# Mutations in a minibinder against a bacterial HNH endonuclease

Target, a bacterial HNH endonuclease: MTKKVKNDVTAGSFCVPPYHSDGKYNSTLEERIKRTPKENAIRGMWTGNRGESWYIPTNKSIIDILHIFELEGILYKAGIPDFSVCAKVTVSIENMNEIRRENFRKCDIKCAEIWSREKYEGKSRWTPSDVKQWRKENGYTWHERNDMVICDLVPTKINRFFGHLGGVSECKKYRMI

Starting binder: MSSLEKLKKALRALARVASRSNAGGDDSDDIEVELYNGEKSEGSHRFGGWSLERVKRLVRFLVKRLGVEVDEIRVRVRR

In silico complex, binder last:
Amino acid sequence: MTKKVKNDVTAGSFCVPPYHSDGKYNSTLEERIKRTPKENAIRGMWTGNRGESWYIPTNKSIIDILHIFELEGILYKAGIPDFSVCAKVTVSIENMNEIRRENFRKCDIKCAEIWSREKYEGKSRWTPSDVKQWRKENGYTWHERNDMVICDLVPTKINRFFGHLGGVSECKKYRMI
Amino acid sequence: MSSLEKLKKALRALARVASRSNAGGDDSDDIEVELYNGEKSEGSHRFGGWSLERVKRLVRFLVKRLGVEVDEIRVRVRR
Repeated sequence: MTKKVKNDVTAGSFCVPPYHSDGKYNSTLEERIKRTPKENAIRGMWTGNRGESWYIPTNKSIIDILHIFELEGILYKAGIPDFSVCAKVTVSIENMNEIRRENFRKCDIKCAEIWSREKYEGKSRWTPSDVKQWRKENGYTWHERNDMVICDLVPTKINRFFGHLGGVSECKKYRMI
Repeated sequence: MSSLEKLKKALRALARVASRSNAGGDDSDDIEVELYNGEKSEGSHRFGGWSLERVKRLVRFLVKRLGVEVDEIRVRVRR
């Protein structure tokens, strides 16, 4: 499996900020920590404080996926997992909202542009529909980051296993303010 | 907290939880991880119920990600 990460930043087009080192979020730290994985023999272990260290899983299927990326766990900071280390593609979208289907459509458009330019898997013309089909066939999904701008294309099993409060939840809280 | 102290804390926590996952109390070998700076031992941690290979991968991963500087890490099967 070929891992690709896009970190291209150009003046005036868009900026891909560093993953979540300094953000203030609409959620509280307590809310985010509550969504992180528990420590037990069946699920996994924290290398330090819950939500502020590496979470090391015990589930073999999850471990096998992580090994593809040369990982043994996922780093959490302030209750937020860093899934960029598993990202096939990272994109920014405008007007992220609480409706995942809408966000995914925007992400697929951006991803199609990138994959067409890169000739990903030897193909020079990707459509958003092609990206959506690829995600389904390969077990990938879009993870909306808590900054409500950036999305990572990551393995569905990783996104699901490493519990978190993500960008959709932040969008819901933003609307209520 | 130094990188070495972070590694020691992580290994202690992981070893404790790993031993609980072997709830049957079986007599299988433990995996011992011992840290050295020169001839000075910086600590020892035992992992019950984990394979040698898994413990080696975990230690290598943590050393790299935490940026730990120790002279030697010994990972051995103990009976």

All structures and outcomes here are computational predictions, not laboratory measurements.

## Helix 2 around position 61

The first candidate carried F61→Y in the binder's helix 2, and predicted affinity fell. F61 had packed against the target's W54, L71 and E72, whereas the tyrosine variant could not be placed reliably. Tyrosine keeps the ring but adds a hydroxyl, which may have lacked room or a hydrogen-bond partner there. The starting sequence remained the best design so far.

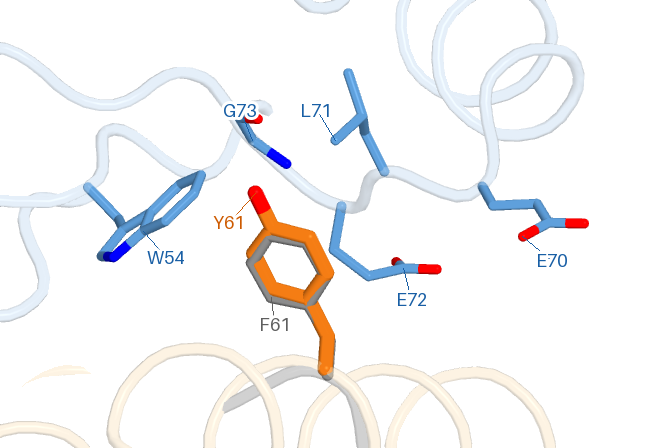
F61→Y overlaid on the earlier pose near the target's W54, L71 and E72, with the old side chain gray, the new one orange and target residues blue. In every panel, a dashed line is a polar contact in that particular model; the text counts only contacts that most of the models share.

K9→L and F61→E together were predicted to diminish binding sharply. K9, in helix 1, had only grazed the target's T47 and N49, and the double mutant had no dependable pose. Glutamate at 61 would put a negative charge against nonpolar side chains and near the target's E72. That was a plausible cause, although the two mutations were not separated.

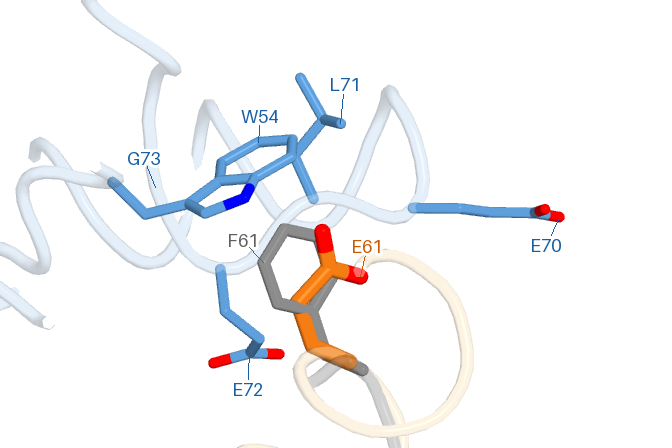
F61→E superimposed on the earlier pose, beside the target's W54, L71 and E72.

With R60→K, predicted affinity was essentially unchanged. Neither side chain made lasting contact with the target, and the swap preserved the positive charge. The mutation was not kept.

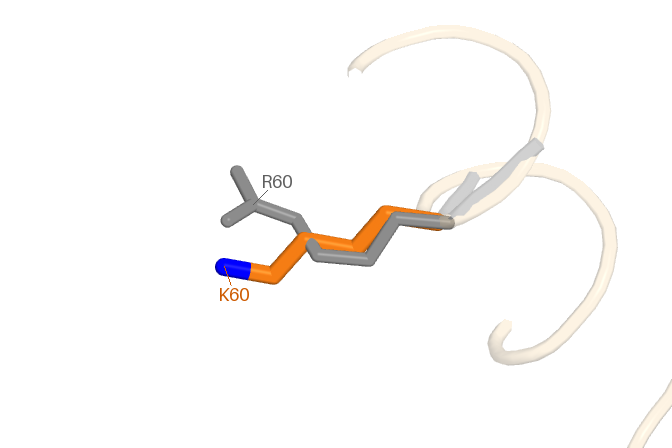
R60→K, with no target residue near enough to be drawn.

The next candidate, F61→N, underperformed badly in silico. No trustworthy binding mode emerged to replace the phenylalanine's packing on the target's W54, L71 and E72. Asparagine is small and polar but uncharged, so the result suggested that losing the large nonpolar ring was costly even without a charge conflict.

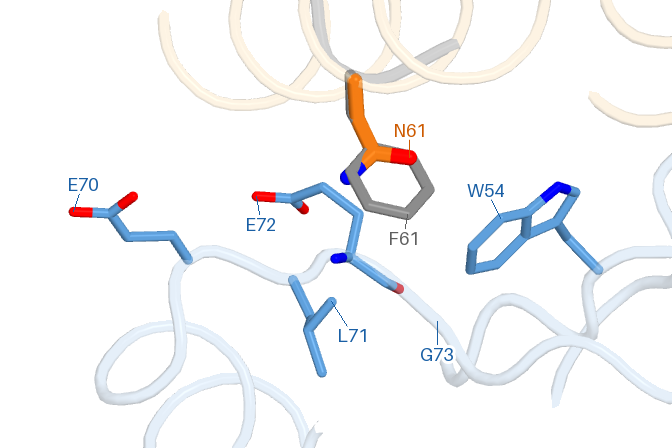
F61→N laid onto the earlier pose, with the target's W54, L71 and E72.

## Helix 1 and the target's loops

V17→F was predicted to boost binding. Valine had packed on the target's E39 and M45; phenylalanine kept both and also reached N40, A41, G44 and T58. The larger ring appeared to cover surface that valine was too short to reach, including the exposed backbone around a small alanine and a glycine. Elsewhere, the binder's A13 gained packing on the target's T47, and the binder's L58 on the target's E72. This candidate became the best design so far.

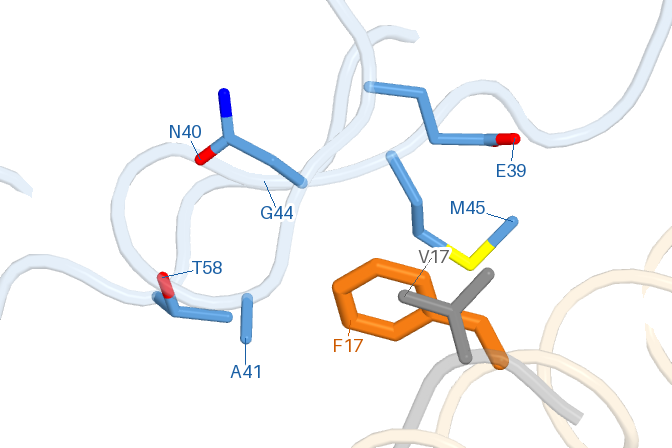
V17→F among the target's E39, N40, A41, G44, M45 and T58.

On that background, K9→R left predicted affinity about level. Lysine had just brushed the target's T47, while arginine formed a hydrogen bond to its N49. The binder's L62 also gained packing on the target's W54 as the binder's L66 lost it. An exposed hydrogen bond competes with water, which may explain the lack of benefit, and K9 was retained.

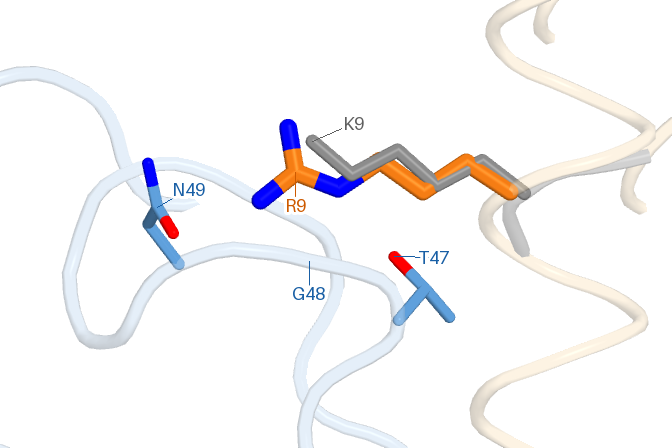
K9→R next to the target's T47, G48 and N49.

## Along the helices

R65→K was computed to be neutral. Both residues packed on the target's W54, presumably because either long side chain can lie along an indole ring. The binder's L14 lost its contact with the target's I56 without evident cost. R65 stayed in place.

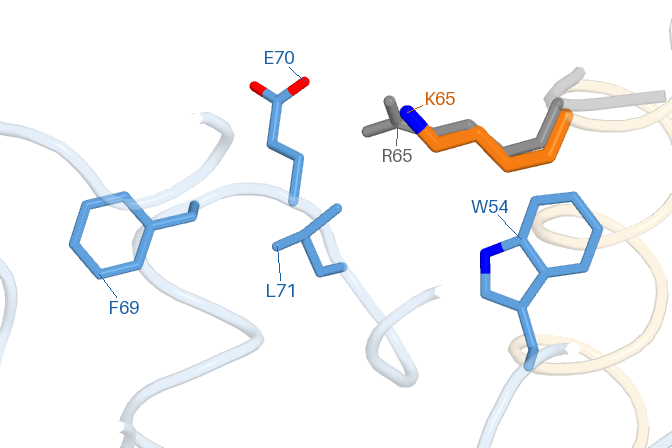
R65→K near the target's W54, F69, E70 and L71.

K64→R likewise made little difference in silico and was not adopted. Lysine had skimmed the target's E70, and arginine held no persistent contact, so the nearby acid did not yield a salt bridge. The binder's W50 picked up packing on the target's M45, while F17 lost the target's T58.

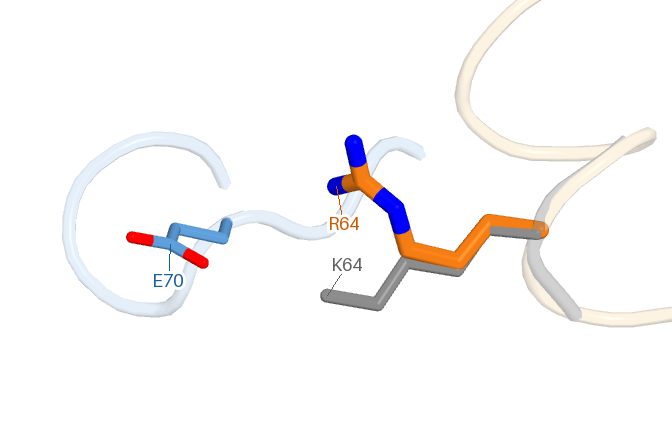
K64→R and the target's E70.

When L14→F was combined with R57→F, predicted affinity dropped steeply. L14 had packed on the target's M45, T47 and I56. R57 had packed against and hydrogen-bonded to the target's H67 and formed a salt bridge with its E72. Phenylalanine cannot supply those polar interactions, and a ring at 14 may have crowded the interface. With no reliable pose, either mutation or both could have been responsible.

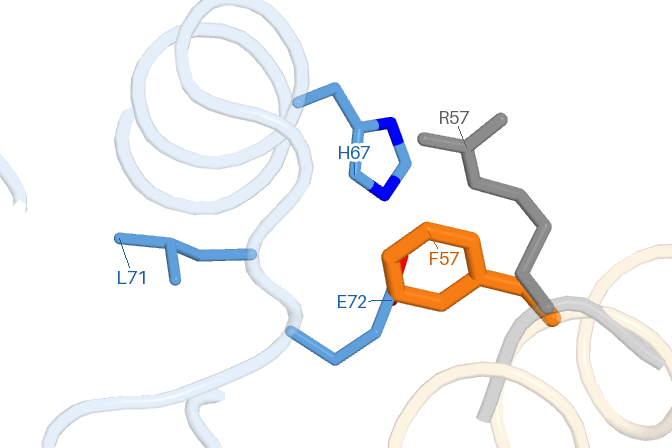
R57→F overlaid on the earlier pose, by the target's H67, L71 and E72.

F61→L was computed to be strongly unfavorable. The model found no convincing placement for it, in contrast to F61 resting on the target's W54, L71 and E72. Since leucine is also nonpolar, hydrophobicity alone seemed insufficient. Together with the tyrosine result, this pointed to a need for the size and flat shape of an unsubstituted ring.

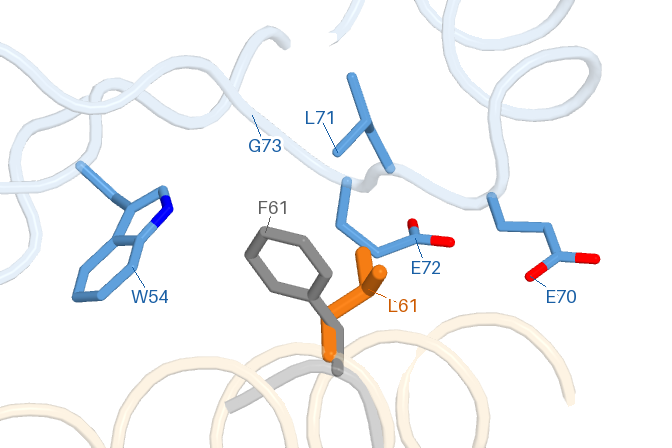
F61→L superimposed on the earlier pose, near the target's W54, L71 and E72.

## Helix 1 near the target's E39

A candidate with F17→E and K64→R underperformed the best design so far in silico. Glutamate still packed on the target's E39 and M45, but gave up N40, A41, G44 and T58 and brought a like charge close to E39. R64 only grazed the target's E70. The binder's S21 and W50 gained packing on the target's A41 and M45, respectively, while A13 lost the target's T47, and the binder's R54 and L58 lost their salt bridge and packing with E72. Because K64→R alone had been neutral, repulsion and reduced coverage at 17 were the likelier explanation.

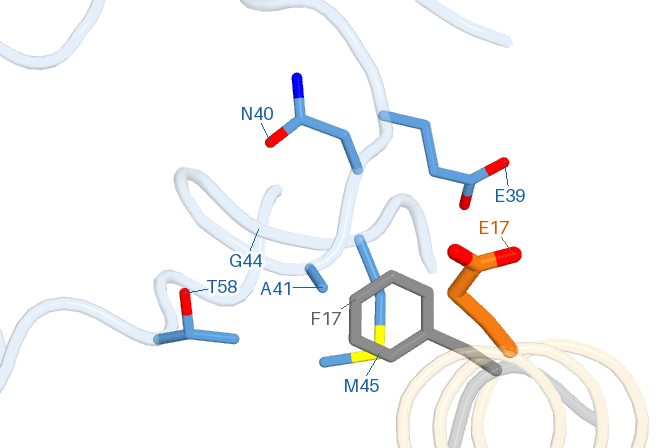
F17→E with the target's E39, N40, A41, G44, M45 and T58.

With A13→R, predicted affinity rose. Alanine had packed only on the target's T47. Arginine kept that contact, extended to G48, hydrogen-bonded to the backbone of W46 and formed a salt bridge with E39. Its long stem and charged tip apparently suited a site offering both packing surface and an acid, even though F17 lost its own contact with E39. The mutation joined V17→F in the best design so far.

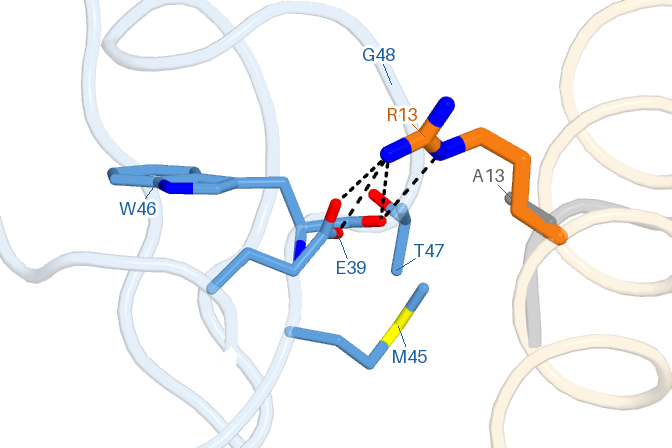
A13→R beside the target's E39, M45, W46, T47 and G48.

## Helix 2 against the target's I56 and E72

L58→A was predicted to diminish binding greatly. Leucine had packed on the target's I56 and E72, whereas alanine scarcely reached E72. The binder shifted on the target, and F17 lost contact with the target's T58. Leucine's nonpolar bulk thus seemed to help seat the whole binder, and it was retained.

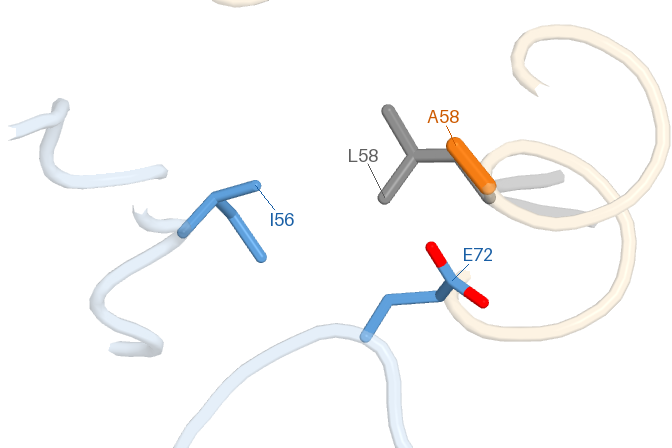
L58→A near the target's I56 and E72.

The pairing of L14→V and L58→E also fared far worse in silico. The packing of L14 on the target's M45, T47 and I56, and of L58 on I56 and E72, gave way to an uncertain pose. Valine is shorter and less suited to a helix, and glutamate would set a charge against nonpolar I56 and acidic E72. Their separate effects remained unknown.

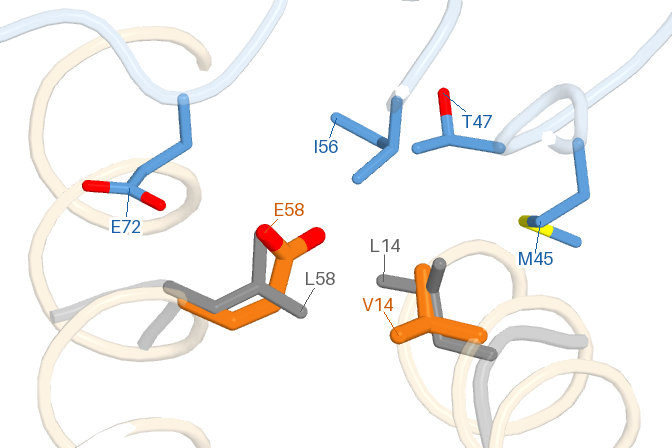
L14→V and L58→E laid onto the earlier pose, with the target's M45, T47, I56 and E72.

For R57→M with F61→H, the computed effect was highly unfavorable, and the binder could not be positioned with confidence. Methionine lacks the charged group through which R57 had engaged the target's H67 and E72. Histidine offers a smaller, more polar ring than the one that had packed on the target's W54, L71 and E72. The loss fitted the earlier sensitivity of position 61 but could not be assigned to either mutation.

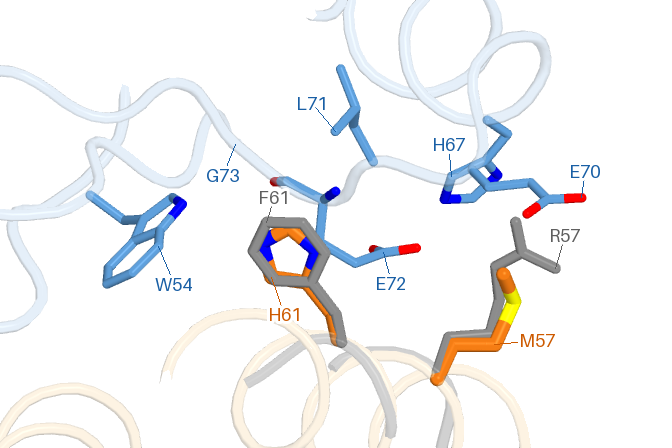
R57→M and F61→H overlaid on the earlier pose, near the target's W54, H67, L71 and E72.

## Positions away from the interface

S3→A and E42→L together outperformed the best design so far in silico and were kept. Neither position, in the binder's helix 1 and strand 2 respectively, touched the target consistently before or after. The binder's L62 gained packing on the target's T47, but the contacts did not otherwise explain the gain, and neither mutation was tested alone.

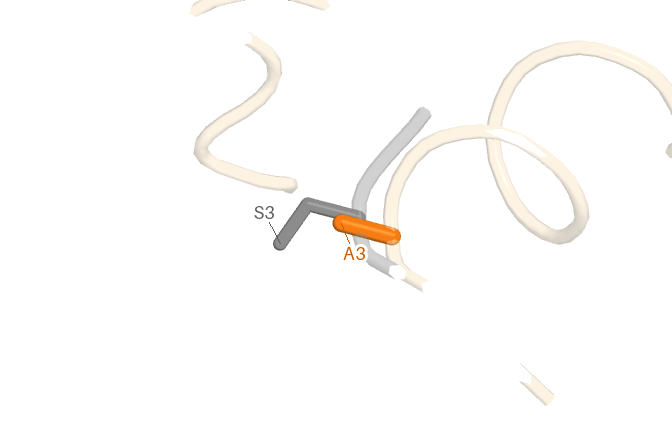
S3→A, with no target residue close enough to be drawn.

## The complex and its requirements

The best design overall carried S3→A, A13→R, V17→F and E42→L. It far outperformed the start in silico, and its interface was modelled with confidence.

Final binder: MSALEKLKKALRRLARFASRSNAGGDDSDDIEVELYNGEKSLGSHRFGGWSLERVKRLVRFLVKRLGVEVDEIRVRVRR

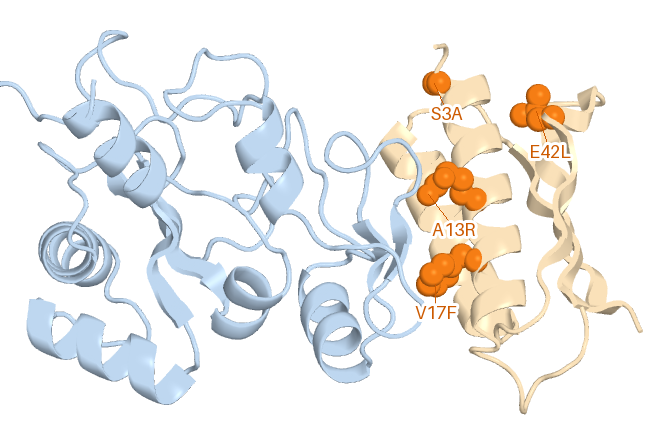
The whole final complex, with the target pale blue, the binder pale orange and side chains that differ from the start as orange spheres.

On helix 1, the predictions favored arginine at 13, pairing with the target's E39 and W46 backbone, and a large aromatic residue at 17, covering N40, A41, G44, M45 and T58. On helix 2, they favored leucine at 58 against the target's I56 and E72, and phenylalanine at 61 against W54, L71 and E72.

The binder's L14, on the target's M45, and R57, on H67 and E72, appeared worth preserving, although they were only mutated in pairs. Further modelled contacts came from the binder's R54, on the target's P57, I63 and E72, and from A10, L62 and R65 around the target's T47 and W54. Exchanging lysine and arginine at 9, 60, 64 or 65 made little difference. The predictions argued against an acid near the target's E39, a small or acidic residue at binder position 58, and every tested replacement for F61.